# Reading a nanobody interface on a winged helix-turn-helix domain

The surface this nanobody covers combines helical faces, nearby loops, a strand tryptophan and the N-terminal tail of a winged helix-turn-helix domain-containing protein from Gammaproteobacteria. All structures and binding outcomes here are computed estimates, not measurements.

Target: MVEQYWVGDFFVDLSRNQISHQGECQTLAPKALAVLTCLAQNQGKVISLDTLLDTVWPDTVVSPNTLQRSIAQLRKALGDDGKVQGYIQTHAKKGYSLECEVRWGSKRAS

Starting nanobody: QVQLQESGGGLVQPGGSLRLSCAASGTRIRGGLYGWYRQAPGKERELVASILFRDNTHYAESVEGRFTISRDNVKNTLYLQMNSLKPEDTAMYYCRDFVNDSWGQGTQVTVSS

Modelled complex:
Amino acid sequence: MVEQYWVGDFFVDLSRNQISHQGECQTLAPKALAVLTCLAQNQGKVISLDTLLDTVWPDTVVSPNTLQRSIAQLRKALGDDGKVQGYIQTHAKKGYSLECEVRWGSKRAS
Amino acid sequence: QVQLQESGGGLVQPGGSLRLSCAASGTRIRGGLYGWYRQAPGKERELVASILFRDNTHYAESVEGRFTISRDNVKNTLYLQMNSLKPEDTAMYYCRDFVNDSWGQGTQVTVSS
């Protein structure tokens, strides 16, 4: 059943709007998780700003700042404090990519 | 304000078919992630089908091959086609918008001879 997937060691549960790691759970904004899901479905590929905006907010006029805030929330939840090697990579003037292994499926055994 | 309204439930014999609909207002089906859940009396609510971006679909093992989730972006409606129905499929069926964390009120499906 795929409402759940792994981004590296982080478990994503869309049904609960949660990311968990080492027994700790965080609730994220639904639109932030939608952005993560789009990146995860395209793991390893650079997804343009316009594509992300059209995919997650298809009939709403939102600014790039809205997307940037979602990316910041995701980076914080994935333990990426802005250092060199995070899971979400910014490609200046191009977009974002998820550079982490994605495994679709149920929560791992503890 | 997002509102989801299920319809299409009813009484059907084993082996029969039903198509459930979930009409959305206040949001666009095209930009969302959706699921169909069911809850039988005395049991926990369970996800039976989900649809991700670009209509990437996933199913619970118990319904795979028999149920099909789909959406019509023009009608702004989510569907669940249920074929080869079994008594074990008897439940209240709910649609959910994962992105806006919204639920419908449910539609009853009853499979009995």

Numbering runs sequentially along each chain, not by an antibody scheme. Every substitution is in the binder, and each variant is compared with the incumbent, the best design so far.

## 1. R54Y

Binder R54, in CDR2, hydrogen-bonds to target N42. What does tyrosine do here?

Result: Computed binding goes up sharply, and R54Y is carried forward. Y54 keeps the hydrogen bond and adds packing on target Q41, so the gain probably comes from pairing a polar tip with a flat ring.

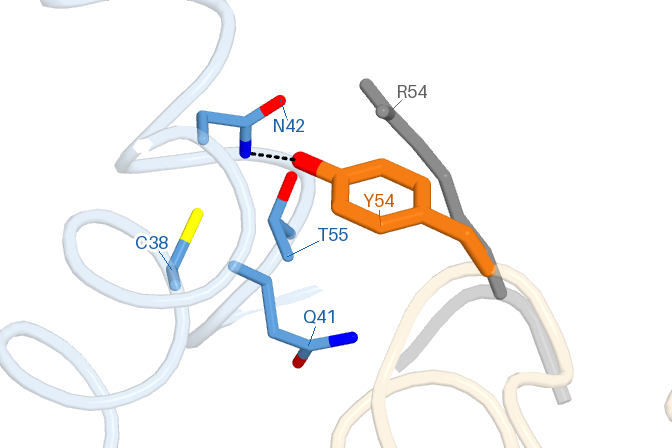
R54Y near target Q41 and N42, with the old side chain gray, the new one orange and target residues blue. These views use one predicted model apiece and draw its polar contacts as dashes; the text counts only contacts that most of the models share.

## 2. S50T and F98Y

Binder S50 (CDR2) grazes target V2, while F98 (CDR3) packs on target E3 and S15. How do threonine and tyrosine compare?

Result: The pair is predicted to improve binding, and both are kept. T50 packs on V2 and hydrogen-bonds to its backbone. Y98 adds packing on target L14 and hydrogen-bonds to E3, as binder Y37 now does too. Either substitution could be responsible.

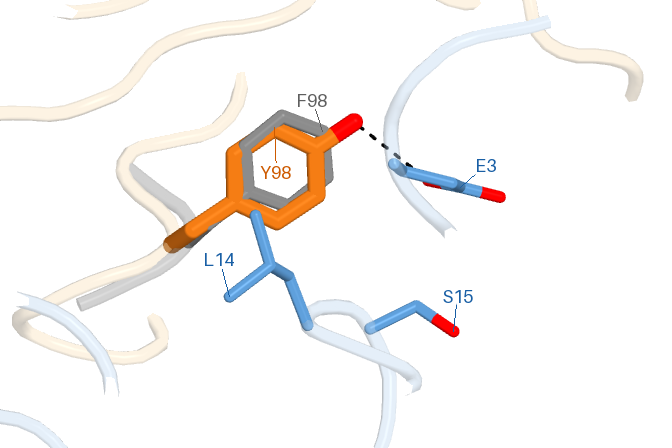
F98Y with target E3, L14 and S15.

## 3. L52F

Binder L52, in CDR2, rests against target Q41 and W104. How does phenylalanine fare?

Result: Computed binding goes down, so leucine stays. F52 touches target V2, L14, T37 and W104 but leaves Q41, and binder T50 loses its hydrogen bond. The ring may be too bulky despite its wider reach.

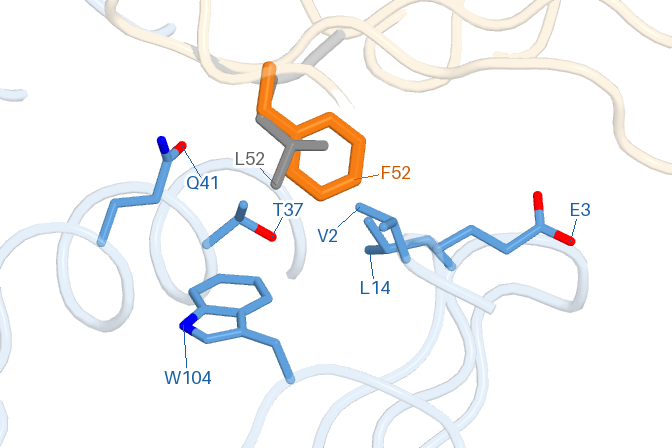
L52F among target V2, L14, T37, Q41 and W104.

## 4. F53W

Binder F53, in CDR2, packs on target A34, T37, C38, Q41 and T55, with a backbone hydrogen bond to Q41. What follows from enlarging it?

Result: Tryptophan is predicted to impair binding and is dropped. Most contacts survive, though Q41 packing and binder T50's hydrogen bond go. The larger ring perhaps fits these helices less comfortably.

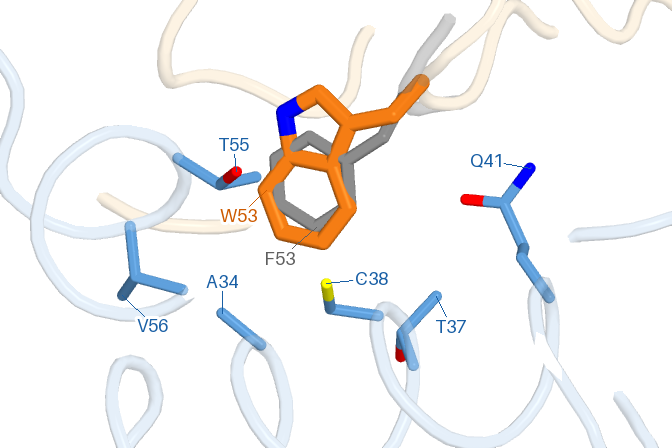
F53W beside target A34, T37, C38, Q41 and T55.

## 5. H58S

Binder H58, in CDR2, packs on target V2. What changes with serine?

Result: Computed binding goes up, making this variant the incumbent. S58 still packs on V2 and also hydrogen-bonds to its backbone. A short hydroxyl side chain probably suits close approach to the tail.

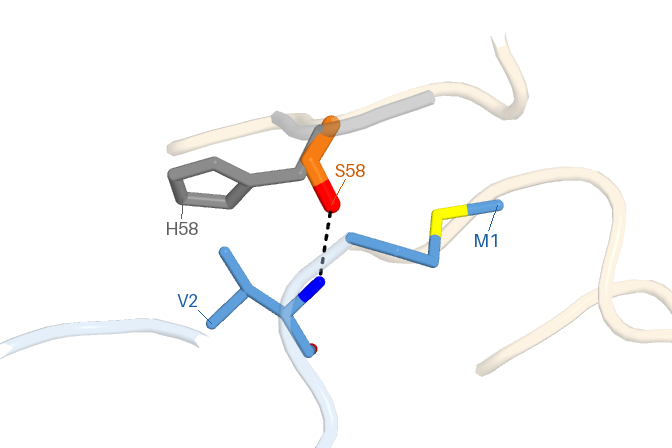
H58S beside target M1 and V2.

## 6. L52F

Binder L52 still contacts target Q41 and W104. How does phenylalanine behave with S58 present?

Result: Computed binding again goes down, and the incumbent stands. F52 holds both contacts and adds target T37, but binder R30 loses a salt bridge to target D54, among other rearrangements. The ring may disturb how the binder sits.

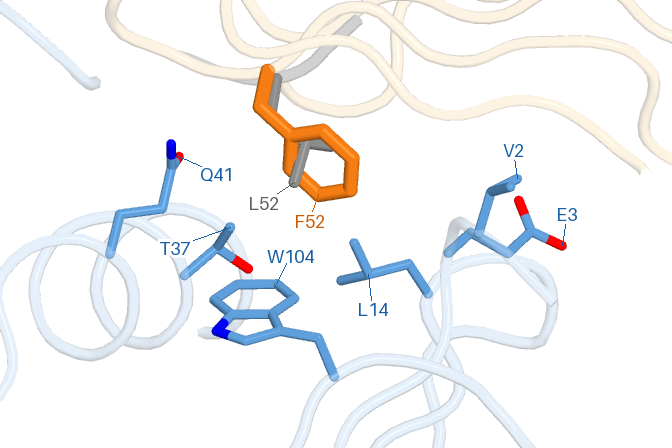
L52F with target T37, Q41, W104 and their neighbors.

## 7. Y98S

Binder Y98 hydrogen-bonds to target E3 and packs on E3, L14 and S15. What happens with a smaller hydroxyl side chain?

Result: Serine is predicted to impair binding severely and is discarded. S98 only brushes the target, apparently too short to supply either the packing or the hydrogen bond.

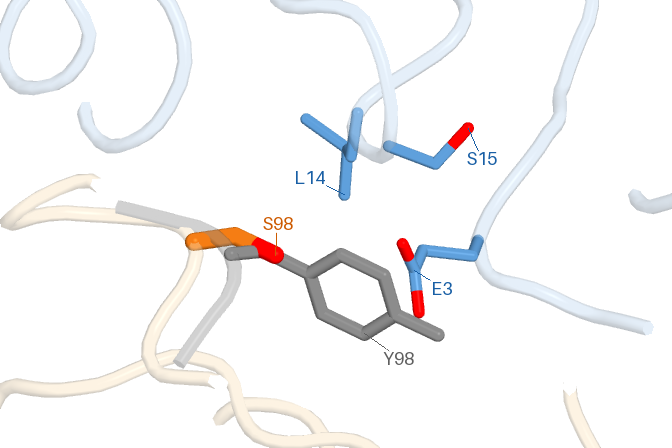
Y98S with target E3, L14 and S15.

## 8. F53M and Y54F

Binder F53 covers target A34, C38 and T55, while Y54 packs on target Q41 and N42 and hydrogen-bonds to N42. How do methionine and phenylalanine perform?

Result: Computed binding goes down, and neither is kept. M53 preserves the old contacts, but F54, lacking a hydroxyl, trades Q41 and N42 for C38 and T55. The lost hydrogen bond is a plausible cause, though methionine may contribute.

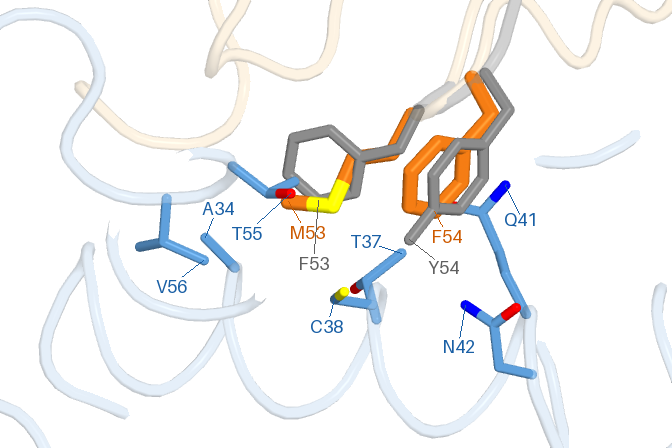
F53M and Y54F near target A34, C38, Q41, N42 and T55.

## 9. R30I

In the incumbent, binder R30 (CDR1) forms salt bridges with target D54 and D59. What is the effect of isoleucine?

Result: The substitution is predicted to impair binding, so arginine remains. I30 packs on target P58, which seems a poor exchange for pairing with the acidic side chains.

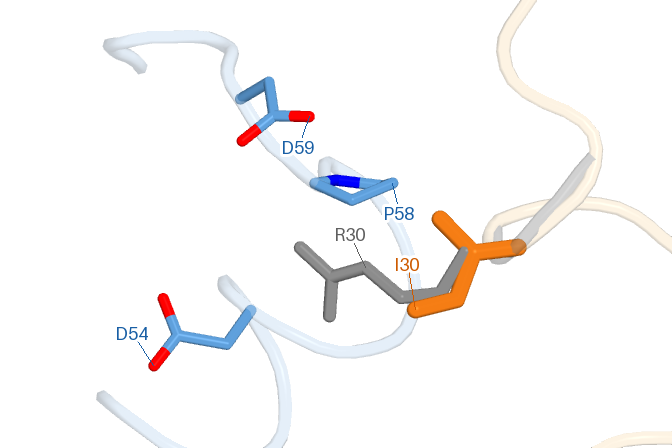
R30I near target D54, P58 and D59.

## 10. R30H and F53Y

Binder R30 pairs with target D54 and D59, and F53 lies on target A34, C38 and T55. What do histidine and tyrosine bring?

Result: Computed binding goes down, leaving the incumbent in place. Y53 keeps phenylalanine's contacts, while H30, shorter than arginine and mostly neutral, packs on target P58. The missing salt bridges are the likelier cause, though the substitutions are not separated.

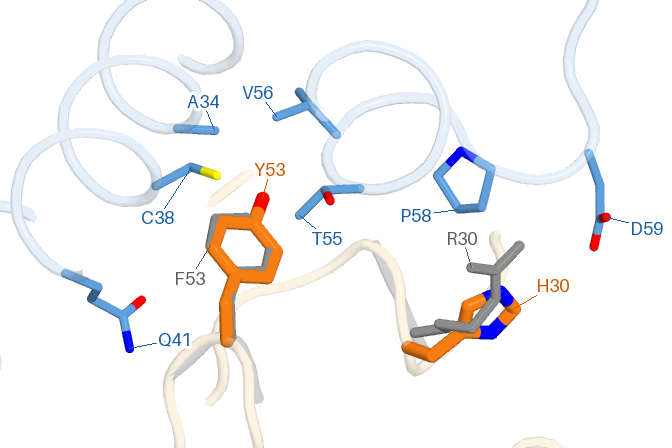
R30H and F53Y with target A34, C38, T55, P58 and D59.

## 11. R30T and Y54K

Binder R30 reaches target D54 and D59, and binder Y54 engages target Q41 and N42. Where do threonine and lysine lead?

Result: Computed binding goes down steeply, and both are dropped. T30 makes no lasting contact. K54 hydrogen-bonds to N42 without the ring's packing, much like the original arginine. Both losses probably matter.

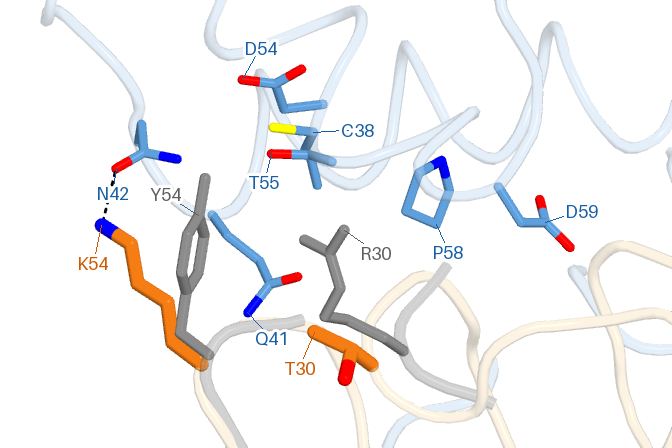
R30T and Y54K with target Q41, N42, D54 and D59.

## 12. R28K

Binder R28, in CDR1, forms a salt bridge with target D59. How does lysine compare?

Result: Computed binding is essentially unchanged, and R28 stays. K28 only skims target P58 and D59, suggesting that this particular salt bridge contributes little.

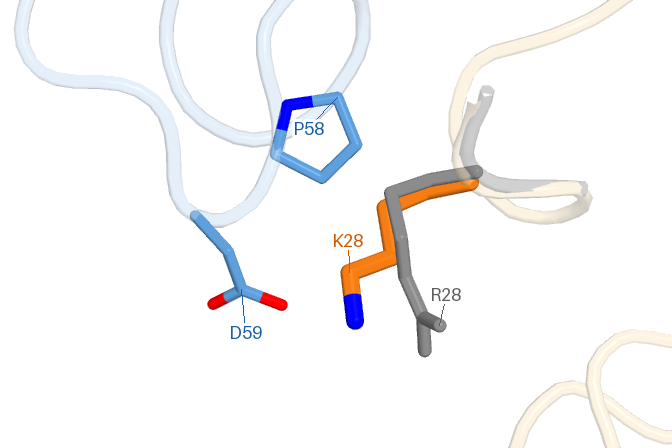
R28K near target P58 and D59.

## 13. N56T

Binder N56, in CDR2, makes glancing contact with target Q41. What does threonine do?

Result: Computed binding holds about level, so the incumbent continues. T56 gains a hydrogen bond to Q41, which may merely replace one with water.

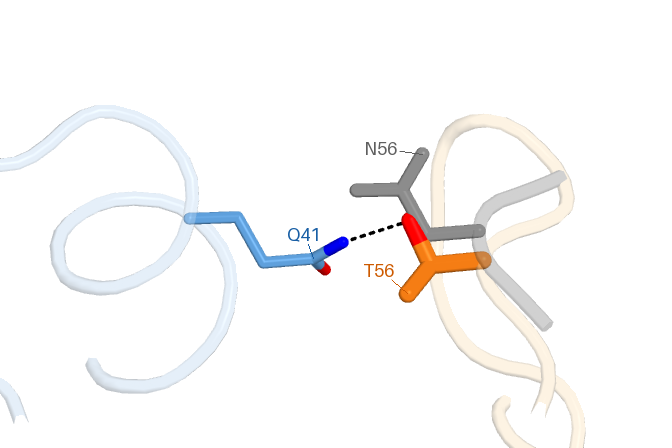
N56T beside target Q41.

## 14. L52Y and Y98H

Binder L52 touches target Q41 and W104, while Y98 meets target E3, L14 and S15. How does this pair fare?

Result: It is predicted to impair binding greatly and is not adopted. The binder shifts position. Y52 adds target T37, but H98 retains only L14, and binder residues 37 and 98 both lose their hydrogen bonds to E3. Either substitution could drive the shift.

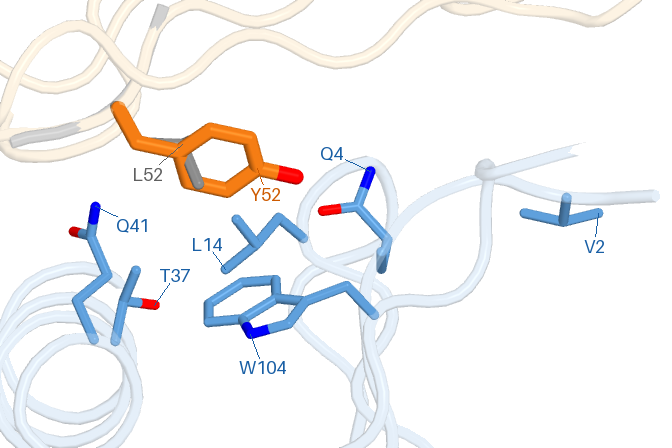
L52Y among target T37, Q41, W104 and nearby residues.

## 15. L33I and S58L

Binder L33 (CDR1) packs on target L14 and T37, and S58 hydrogen-bonds to the backbone of target V2. What follows from these substitutions?

Result: Computed binding goes down by a wide margin, and neither is retained. I33 loses L14, while L58 packs on V2 without the hydrogen bond. A looser hold on the tail may contribute, but the effects cannot be separated.

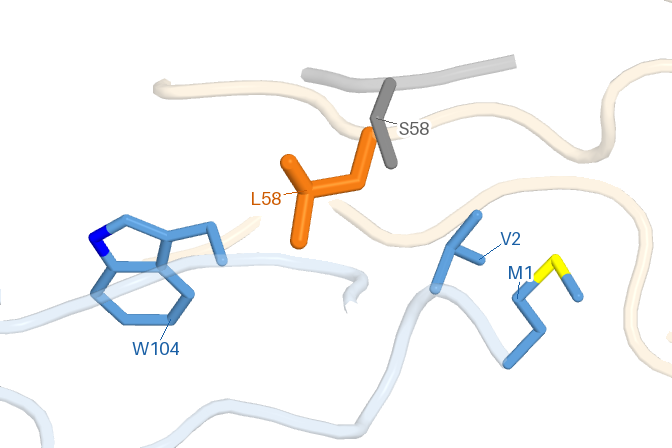
S58L with target M1, V2 and W104.

## 16. Y98R

Binder Y98 hydrogen-bonds to acidic target E3 and packs on E3, L14 and S15. What does a positive charge do here?

Result: Arginine is predicted to impair binding heavily, so tyrosine stays. R98 forms a salt bridge with E3 and packs on E3 and L14, but loses S15. Charge pairing apparently cannot replace the tyrosine ring's fit.

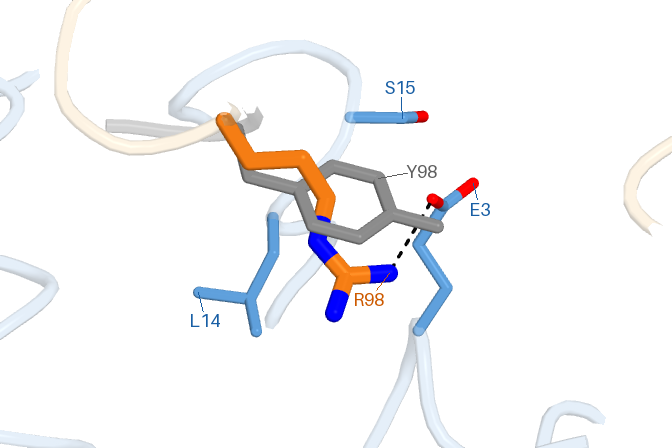
Y98R with target E3, L14 and S15.

## 17. L52I

Binder L52 packs on target Q41 and W104. How does its isomer behave?

Result: Computed binding stays about the same, and leucine remains. I52 keeps both contacts and adds target V2. Binder T50 loses its hydrogen bond here too, so that loss alone is unlikely to explain the earlier declines.

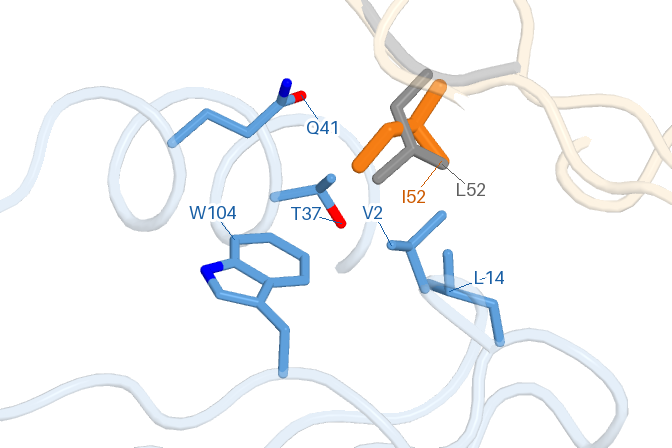
L52I among target V2, Q41, W104 and their neighbors.

## What the target favors

The best design is variant 5, carrying S50T, R54Y, H58S and F98Y. Its interface is confidently modelled, and its computed binding is far above the starting design's.

Final nanobody: QVQLQESGGGLVQPGGSLRLSCAASGTRIRGGLYGWYRQAPGKERELVATILFYDNTSYAESVEGRFTISRDNVKNTLYLQMNSLKPEDTAMYYCRDYVNDSWGQGTQVTVSS

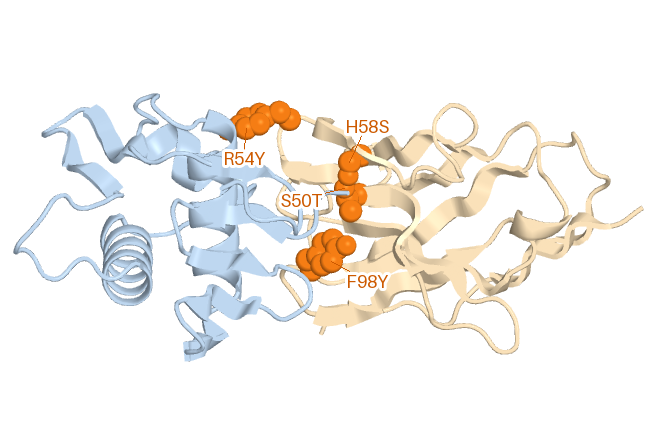
The final complex, with the target pale blue, the binder pale orange and substituted side chains as orange spheres.

The predictions favor tyrosines that both pack and hydrogen-bond: binder Y54 against target Q41 and N42, and Y98 against target E3, L14 and S15. Along the backbone of target V2, they favor small hydroxyl side chains, namely S58 and, less certainly, T50.

Binder position 30 does best with arginine facing target D54 and D59. Position 52 suits leucine or isoleucine against target Q41 and W104, and nothing tried at 53 beats phenylalanine on target A34, C38 and T55. Positions 28 and 56 tolerate the conservative substitutions tested.

The predictions argue against aromatic rings at binder position 52, tryptophan at 53, losing the charge at 30, and trading either tyrosine for a small or positively charged side chain.